Reshaping a minibinder against Nematocida triosephosphate isomerase

Our starting design is a helical minibinder of 88 residues that lays its first two helices against triosephosphate isomerase from Nematocida. Nothing here is measured in the laboratory: structures and binding effects alike are computed predictions.

The target: MRVCIGNWKMNGDKETVHRMSQVLNNIQGSISTVKVVVCVPYTLLYEARREFNSVFEIGAQCICPYAEKGSYTGGIGPYQIKDAGVNTILIGHSEREKYFHETEEEIRDQLKIAIKNRLNIILCVGEYEKDGSTEETSQIIRNRLDIIKTLEINSSVIIAYEPVWAIGTGDVPSAERIQSTVNIIHNEVGGKIEGILYGGSVTKDSVQNLLCIKNLSGFLIGNASLTEEFASICEILSKNEQNGQIKEE

The starting binder: GDDDDRDEDDRAAFQYLVLFALLYDKYKDSDDDMAKRRYRNTSRNALWNLGVDADNDEELDEILEKFVEYIEDNREEFRRYIEEARRN

The predicted pose of the binder on its target:
Amino acid sequence: MRVCIGNWKMNGDKETVHRMSQVLNNIQGSISTVKVVVCVPYTLLYEARREFNSVFEIGAQCICPYAEKGSYTGGIGPYQIKDAGVNTILIGHSEREKYFHETEEEIRDQLKIAIKNRLNIILCVGEYEKDGSTEETSQIIRNRLDIIKTLEINSSVIIAYEPVWAIGTGDVPSAERIQSTVNIIHNEVGGKIEGILYGGSVTKDSVQNLLCIKNLSGFLIGNASLTEEFASICEILSKNEQNGQIKEE
Amino acid sequence: GDDDDRDEDDRAAFQYLVLFALLYDKYKDSDDDMAKRRYRNTSRNALWNLGVDADNDEELDEILEKFVEYIEDNREEFRRYIEEARRN
């Protein structure tokens, strides 16, 4: 079974929710074996939960790291996310580090809050340097995964590998490099998570080539998640059900 | 109307529950921990959409085991889902 997660980033409005919900709801039967999550801006959580069929999960794109509620003007807590009918949270996306200066401590604190409140977690990990050693990449990933290894988790955890140096550049890691990083993640936390995703630039044309990667469960999709290409990728994943599954003889 | 939309959504959630409970049962003793967790958690989400929230993992596993037994006791009704789970 494959996983396809759309991250709208800072895009979309109610019309986008309506259009994309119609696209996905209309093909639900043909992609029923694919786990689909759509992560939207806070202002769209309620609308997305209403318009997307409940079999499609809706996610928020961050959560307040300092407290579950209280005097944190502008913060959104787990109770507010759940009140919108949403039980999934994206944590640690590189754009939050880049533009909002989110720290490793804040990422860890968001993870603690999400775990405590039994939110489903999509945790982003990845290296900033293209030319860094495998050991440097391994250390960056292990540091972020440490809390996943040490805490008891009673909810879903998916790890999304995002090579930050490749985001938005058209530069794509080799399949060998993606496989090596997936192996690191699987060796560190494979017994505690439900999937490992590639979150770099993918299209319906490139996704097929990456499905040979062992222990890769699917993809975290950026801008393509706002278009019908997202549905096309989900359909490709639905037809490719065999990777990562045990075969009967 | 609105009742029709809710009935379709409940039907979809039930179909997900049937398929993913069967997949969880198939893979529960395998070495593929990620697949086991994915099937279990998708089943949990389908239950939650149908108004059932298990208090802990033990209760969830009991619910899923009983539901799989019900499916197997009614194989003709669930034949398509059983066949689909076998392929995966």

From the binder's first helix, D9 hydrogen-bonds to target S54, while Y16 and F20 rest against the target's amino-terminal region. From the second, M34, R37, R38 and N41 gather around the target loop carrying E194, and N45 and N49 hydrogen-bond to target E57 and S54, respectively. Each mutant is made from, and compared with, the best design so far, which we call the template.

1. Binder L23, in the first helix, has no lasting contact with the target. Is the L23->I mutant predicted to bind better than the template, worse, or the same? About the same. Isoleucine also stays clear of the target, so moving the side chain's branch probably matters little. We keep leucine.

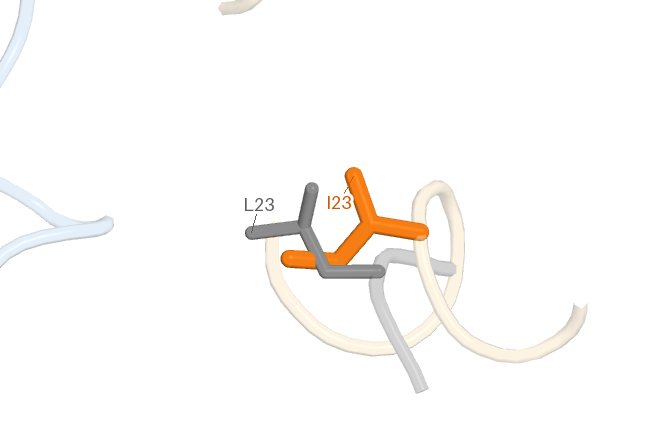
The L23->I site, with no target residue near enough to draw; old side chains are gray, new ones orange, and target residues, where shown, blue. Each close-up shows one of several predicted models, with close polar atoms joined by dashes; only those that persist from model to model count as bonds in the text.

2. Now take D25->R with M34->N. Binder D25, in the first helix, makes no steady contact, while M34 nestles against target H186, I193, E194, G195, I196 and N215. How should this mutant rank against the template? Far below it, by prediction. No reliable bound arrangement emerges. Losing methionine's nonpolar packing is a plausible cause, but this pair alone cannot apportion the blame.

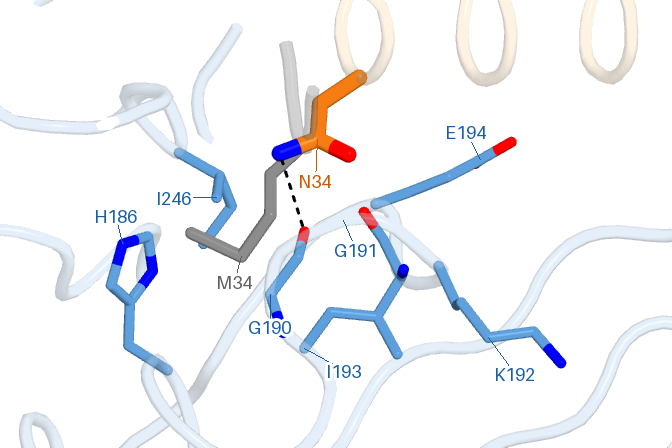
M34->N beside target H186, I246 and the stretch from G190 to E194.

3. Binder Y16 leans on target S32 and V55. Is the Y16->W mutant a stronger binder than the template? No, it is predicted to be weaker. Tryptophan keeps those neighbors and adds target I31, so the contacts do not explain the loss. Perhaps the larger ring fits less comfortably.

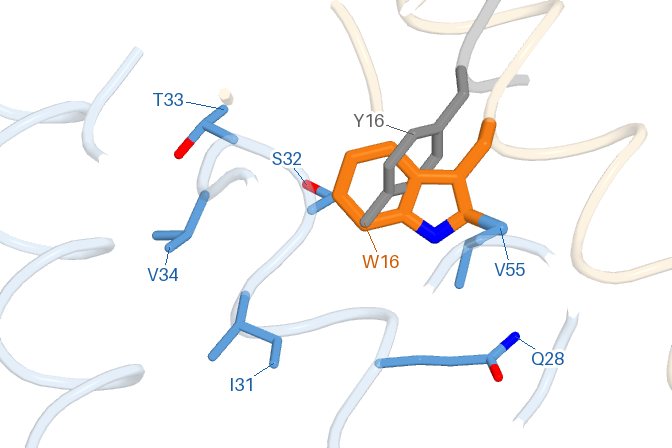
Y16->W among target Q28, I31, S32, T33, V34 and V55.

4. Binder R38 hydrogen-bonds to target S217 and the backbone of M1 and E194, and lies against M1, V3 and E194. Is R38->E likely to strengthen binding? No, it is expected to weaken it greatly. The mutant cannot be placed with confidence. Glutamate cannot donate arginine's hydrogen bonds, and its negative charge may be repelled by target E194.

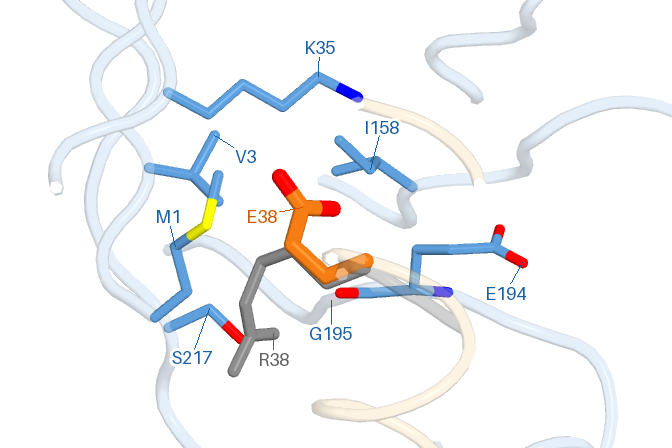
R38->E with target residues including M1, V3, K35, E194 and S217.

5. Consider L19->I with E84->D. Binder L19, in the first helix, grazes target S32, and E84, in the fourth, has no regular partner. Does predicted binding improve, decline or hold? It holds about steady, and the template stays. I19 brushes target S32 and T33 while D84 remains unengaged, so these conservative substitutions probably alter little at the interface.

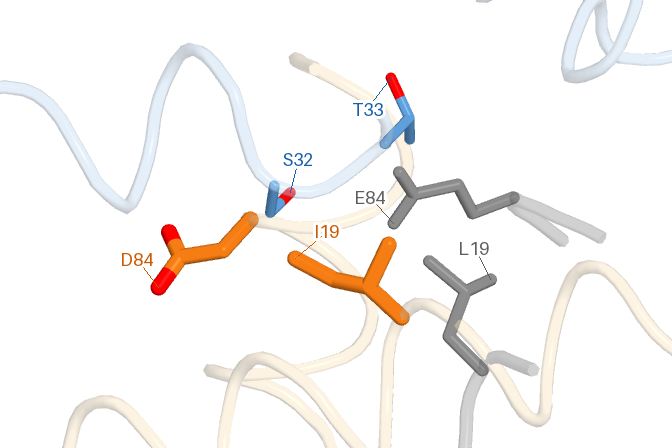
L19->I and E84->D, shown with target S32 and T33.

6. R38->K keeps the positive charge where the binder's arginine meets target M1, V3, E194 and S217. Where should we rank this mutant? Far below the template in predicted binding, with no dependable placement. Charge alone is apparently insufficient. Arginine's flat guanidinium group can donate hydrogen bonds over a wider span than lysine's amine, which may be what this site needs.

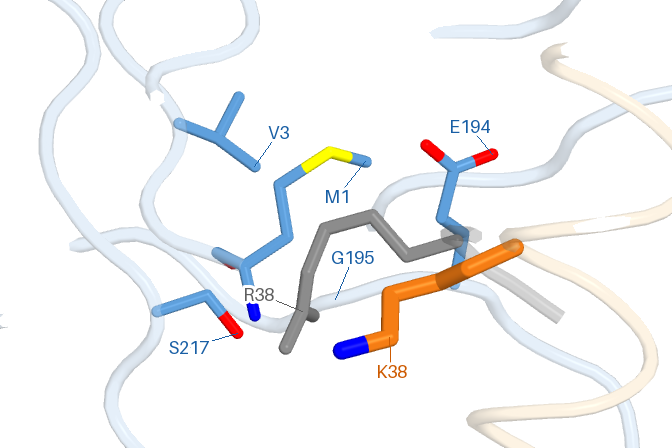
R38->K near target M1, V3, E194, G195 and S217.

7. Next come L23->N and Y39->E. Binder L23 has no steady partner, and Y39, in the second helix, only skims target M1. Is this a stronger binder? No, it is modelled as weaker. The binder shifts: E39 and Y16 settle against target M1, R79 and I82 meet target I246, and N23 brushes target G244 to I246. Meanwhile binder Y16 leaves S32 and V55, and F20 leaves M1. The new contacts seem a poor trade, though either substitution could be responsible.

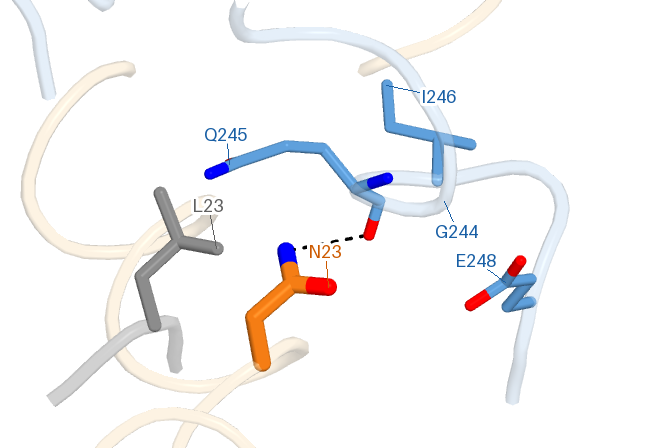
L23->N with target G244, Q245, I246 and E248, the old binder overlaid on the new pose.

8. Is L23->Q, a lone polar substitution at that same unengaged binder position, likely to strengthen binding? No, it is predicted to be roughly neutral, so leucine stays. Q23 lightly touches target T33, binder N88 gains a backbone-to-backbone hydrogen bond with target I27, and binder N45 loses its bond to target E57. These small changes may cancel.

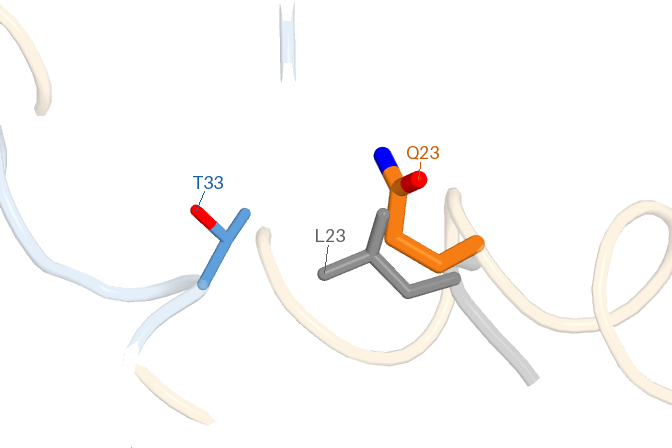
L23->Q beside target T33, the old binder overlaid on the new pose.

9. Binder F67 and F78, in the third and fourth helices, make no sustained contact with the target. Is F67->L with F78->Y better, worse or the same for binding? Better, the prediction says, and both enter the template. Neither new residue engages the target, but binder R44 now hydrogen-bonds to target N120 and the backbone of R118, despite approaching R118's like charge. Altered packing within the binder may reposition R44, though we cannot credit either substitution separately.

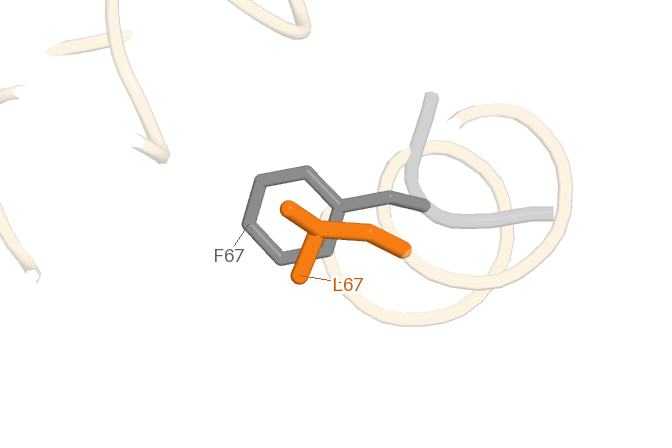
The F67->L site, with no target residue close enough to show.

10. The binder's terminal residue, N88, sits in a loop and just reaches target T33. How should N88->D rank against the new template? About level in predicted binding, so it is not adopted. Aspartate makes no lasting contact, suggesting that the light touch contributes little.

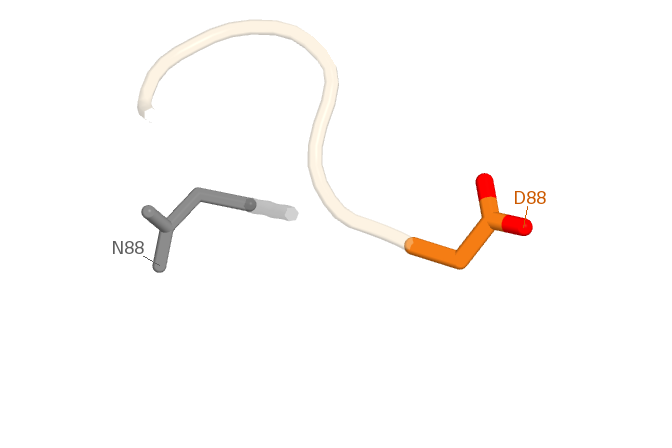
N88->D, the old binder overlaid on the new pose, with no target residue in drawing range.

11. Binder M34 still lies against target H186, I193 to I196, and N215. Does M34->N by itself give a stronger binder? No, a far weaker one is predicted, with no trustworthy bound structure. This substitution is therefore damaging even without D25->R. A short, polar amide probably cannot replace a long, flexible, nonpolar chain against the target's isoleucines.

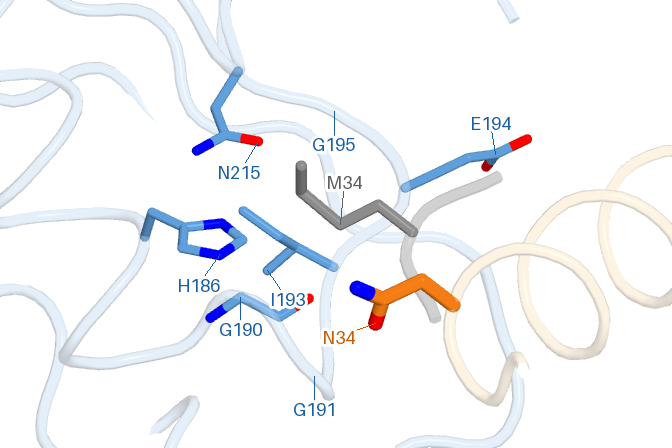
M34->N with target residues including H186, I193, E194, G195 and N215.

12. Binder A54, in a loop, hydrogen-bonds through its backbone to target R118. Is A54->W likely to tighten binding? No, the computed binding is much weaker. Tryptophan only grazes R118, the backbone bond disappears, and binder R44 loses its bond to R118's backbone too. The bulky ring may keep this loop from approaching closely.

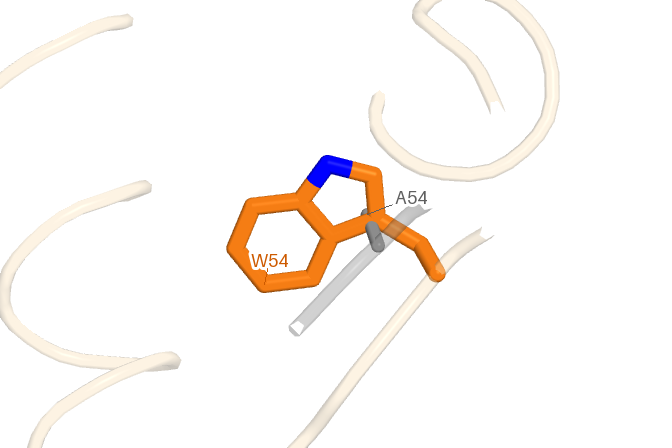
The A54->W site, with no target residue near enough to draw.

13. Now pair D9->S with R37->A. Binder D9 hydrogen-bonds to the backbone of target S54, while R37 bonds to the backbone of target G191 and lies along K192, I193 and E194. Should we expect better, worse or unchanged binding? Worse, by prediction. S9 still bonds to S54, but A37 retains only contact with E194, and binder R44 loses its bond to target N120. Shortening R37 looks the likelier cause, although neither substitution is tested alone.

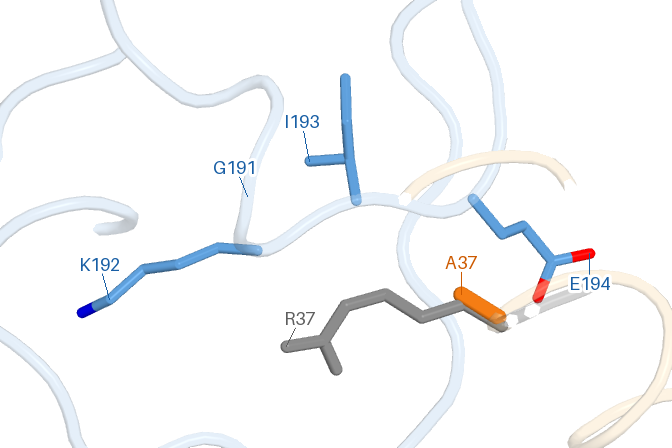
R37->A beside target G191, K192, I193 and E194.

14. Y16->F removes the hydroxyl from the binder ring resting on target S32 and V55, and comes with M34->N, at the patch around target I193 and I196. Where does this mutant rank? Far below the template in modelled binding, and its position on the target is uncertain. Since M34->N alone causes a large loss, we learn little about the hydroxyl.

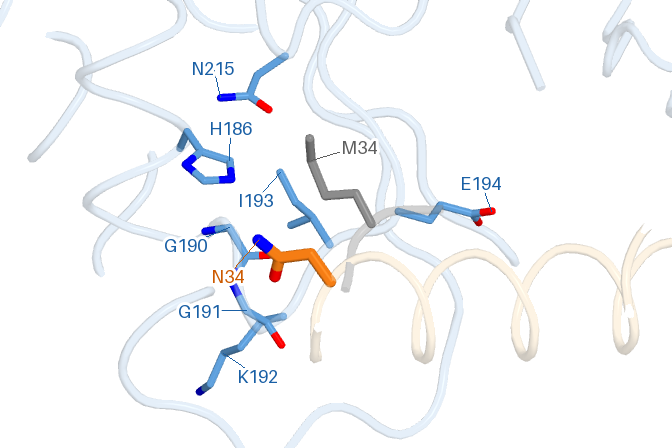
M34->N near target H186, G190 to E194, and N215, the mutant overlaid on the earlier design's pose.

15. Binder F20, in the first helix, rests against target M1 and T33 in this template. Is the F20->H mutant a stronger binder? Yes, it is predicted to be far stronger, and it becomes the template. H20 hydrogen-bonds to the backbone of target S32, and the binder shifts. Its L19 now presses against target S32 and T33, while its R38 gains packing with target V3 and lets go of M1 and S217. A smaller ring with polar nitrogens probably suits this loop's backbone, though the repositioning may also contribute.

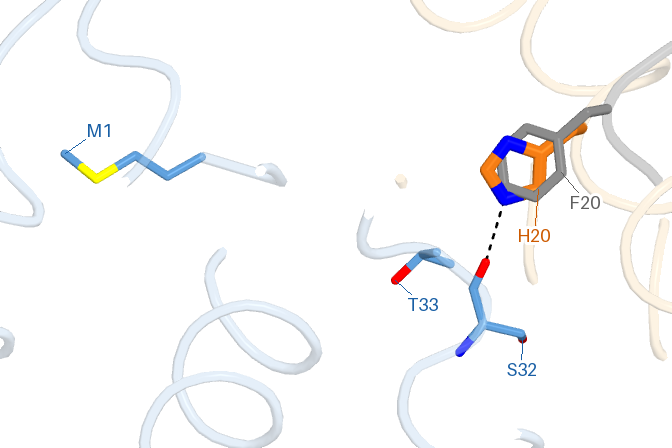
F20->H with target M1, S32 and T33.

16. Binder N88 now hydrogen-bonds to target R2 and sits against T33. Is N88->S likely to strengthen binding? No, it is expected to be about neutral, and the template stands. Serine gives up T33 but keeps the bond to R2, so a smaller polar residue apparently suffices.

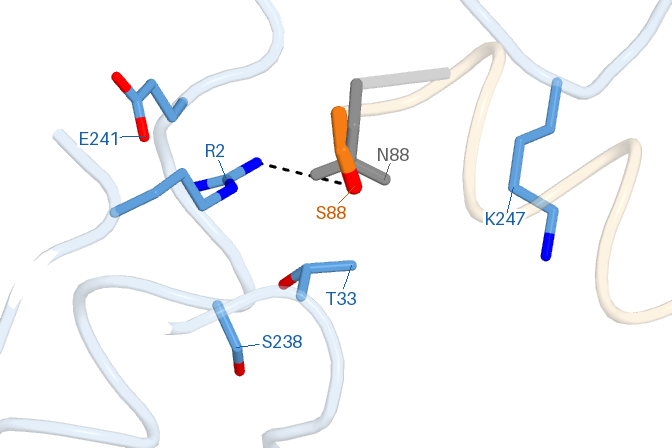
N88->S with target R2, T33, S238, E241 and K247.

The best design overall carries F20->H, F67->L and F78->Y, and is predicted to bind far better than the start, with a confidently modelled interface.

Its sequence: GDDDDRDEDDRAAFQYLVLHALLYDKYKDSDDDMAKRRYRNTSRNALWNLGVDADNDEELDEILEKLVEYIEDNREEYRRYIEEARRN

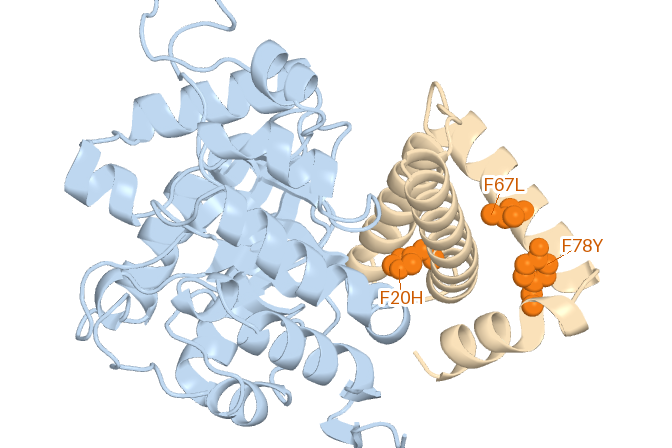
The final complex, with the target pale blue, the binder pale orange, and side chains that differ from the start as orange spheres.

So what does this target want? On the binder's second helix, the predictions favor nonpolar methionine at 34, against target I193 and I196, and arginine at 38, bonding to the backbone of target E194. Less certainly, they favor arginine at 37, reaching the backbone of target G191. On the first helix, they favor tyrosine at 16, against target S32 and V55, and hydrogen-bonding histidine at 20. Away from the interface, they favor binder L67 and Y78, known only as a pair.

Binder positions 19, 23, 84 and 88 tolerate modest changes in the templates tested, without predicted gain. The substitutions to avoid are a short polar residue at 34, an acid or even lysine at 38, and bulky tryptophan at 16 or in place of the small alanine at 54.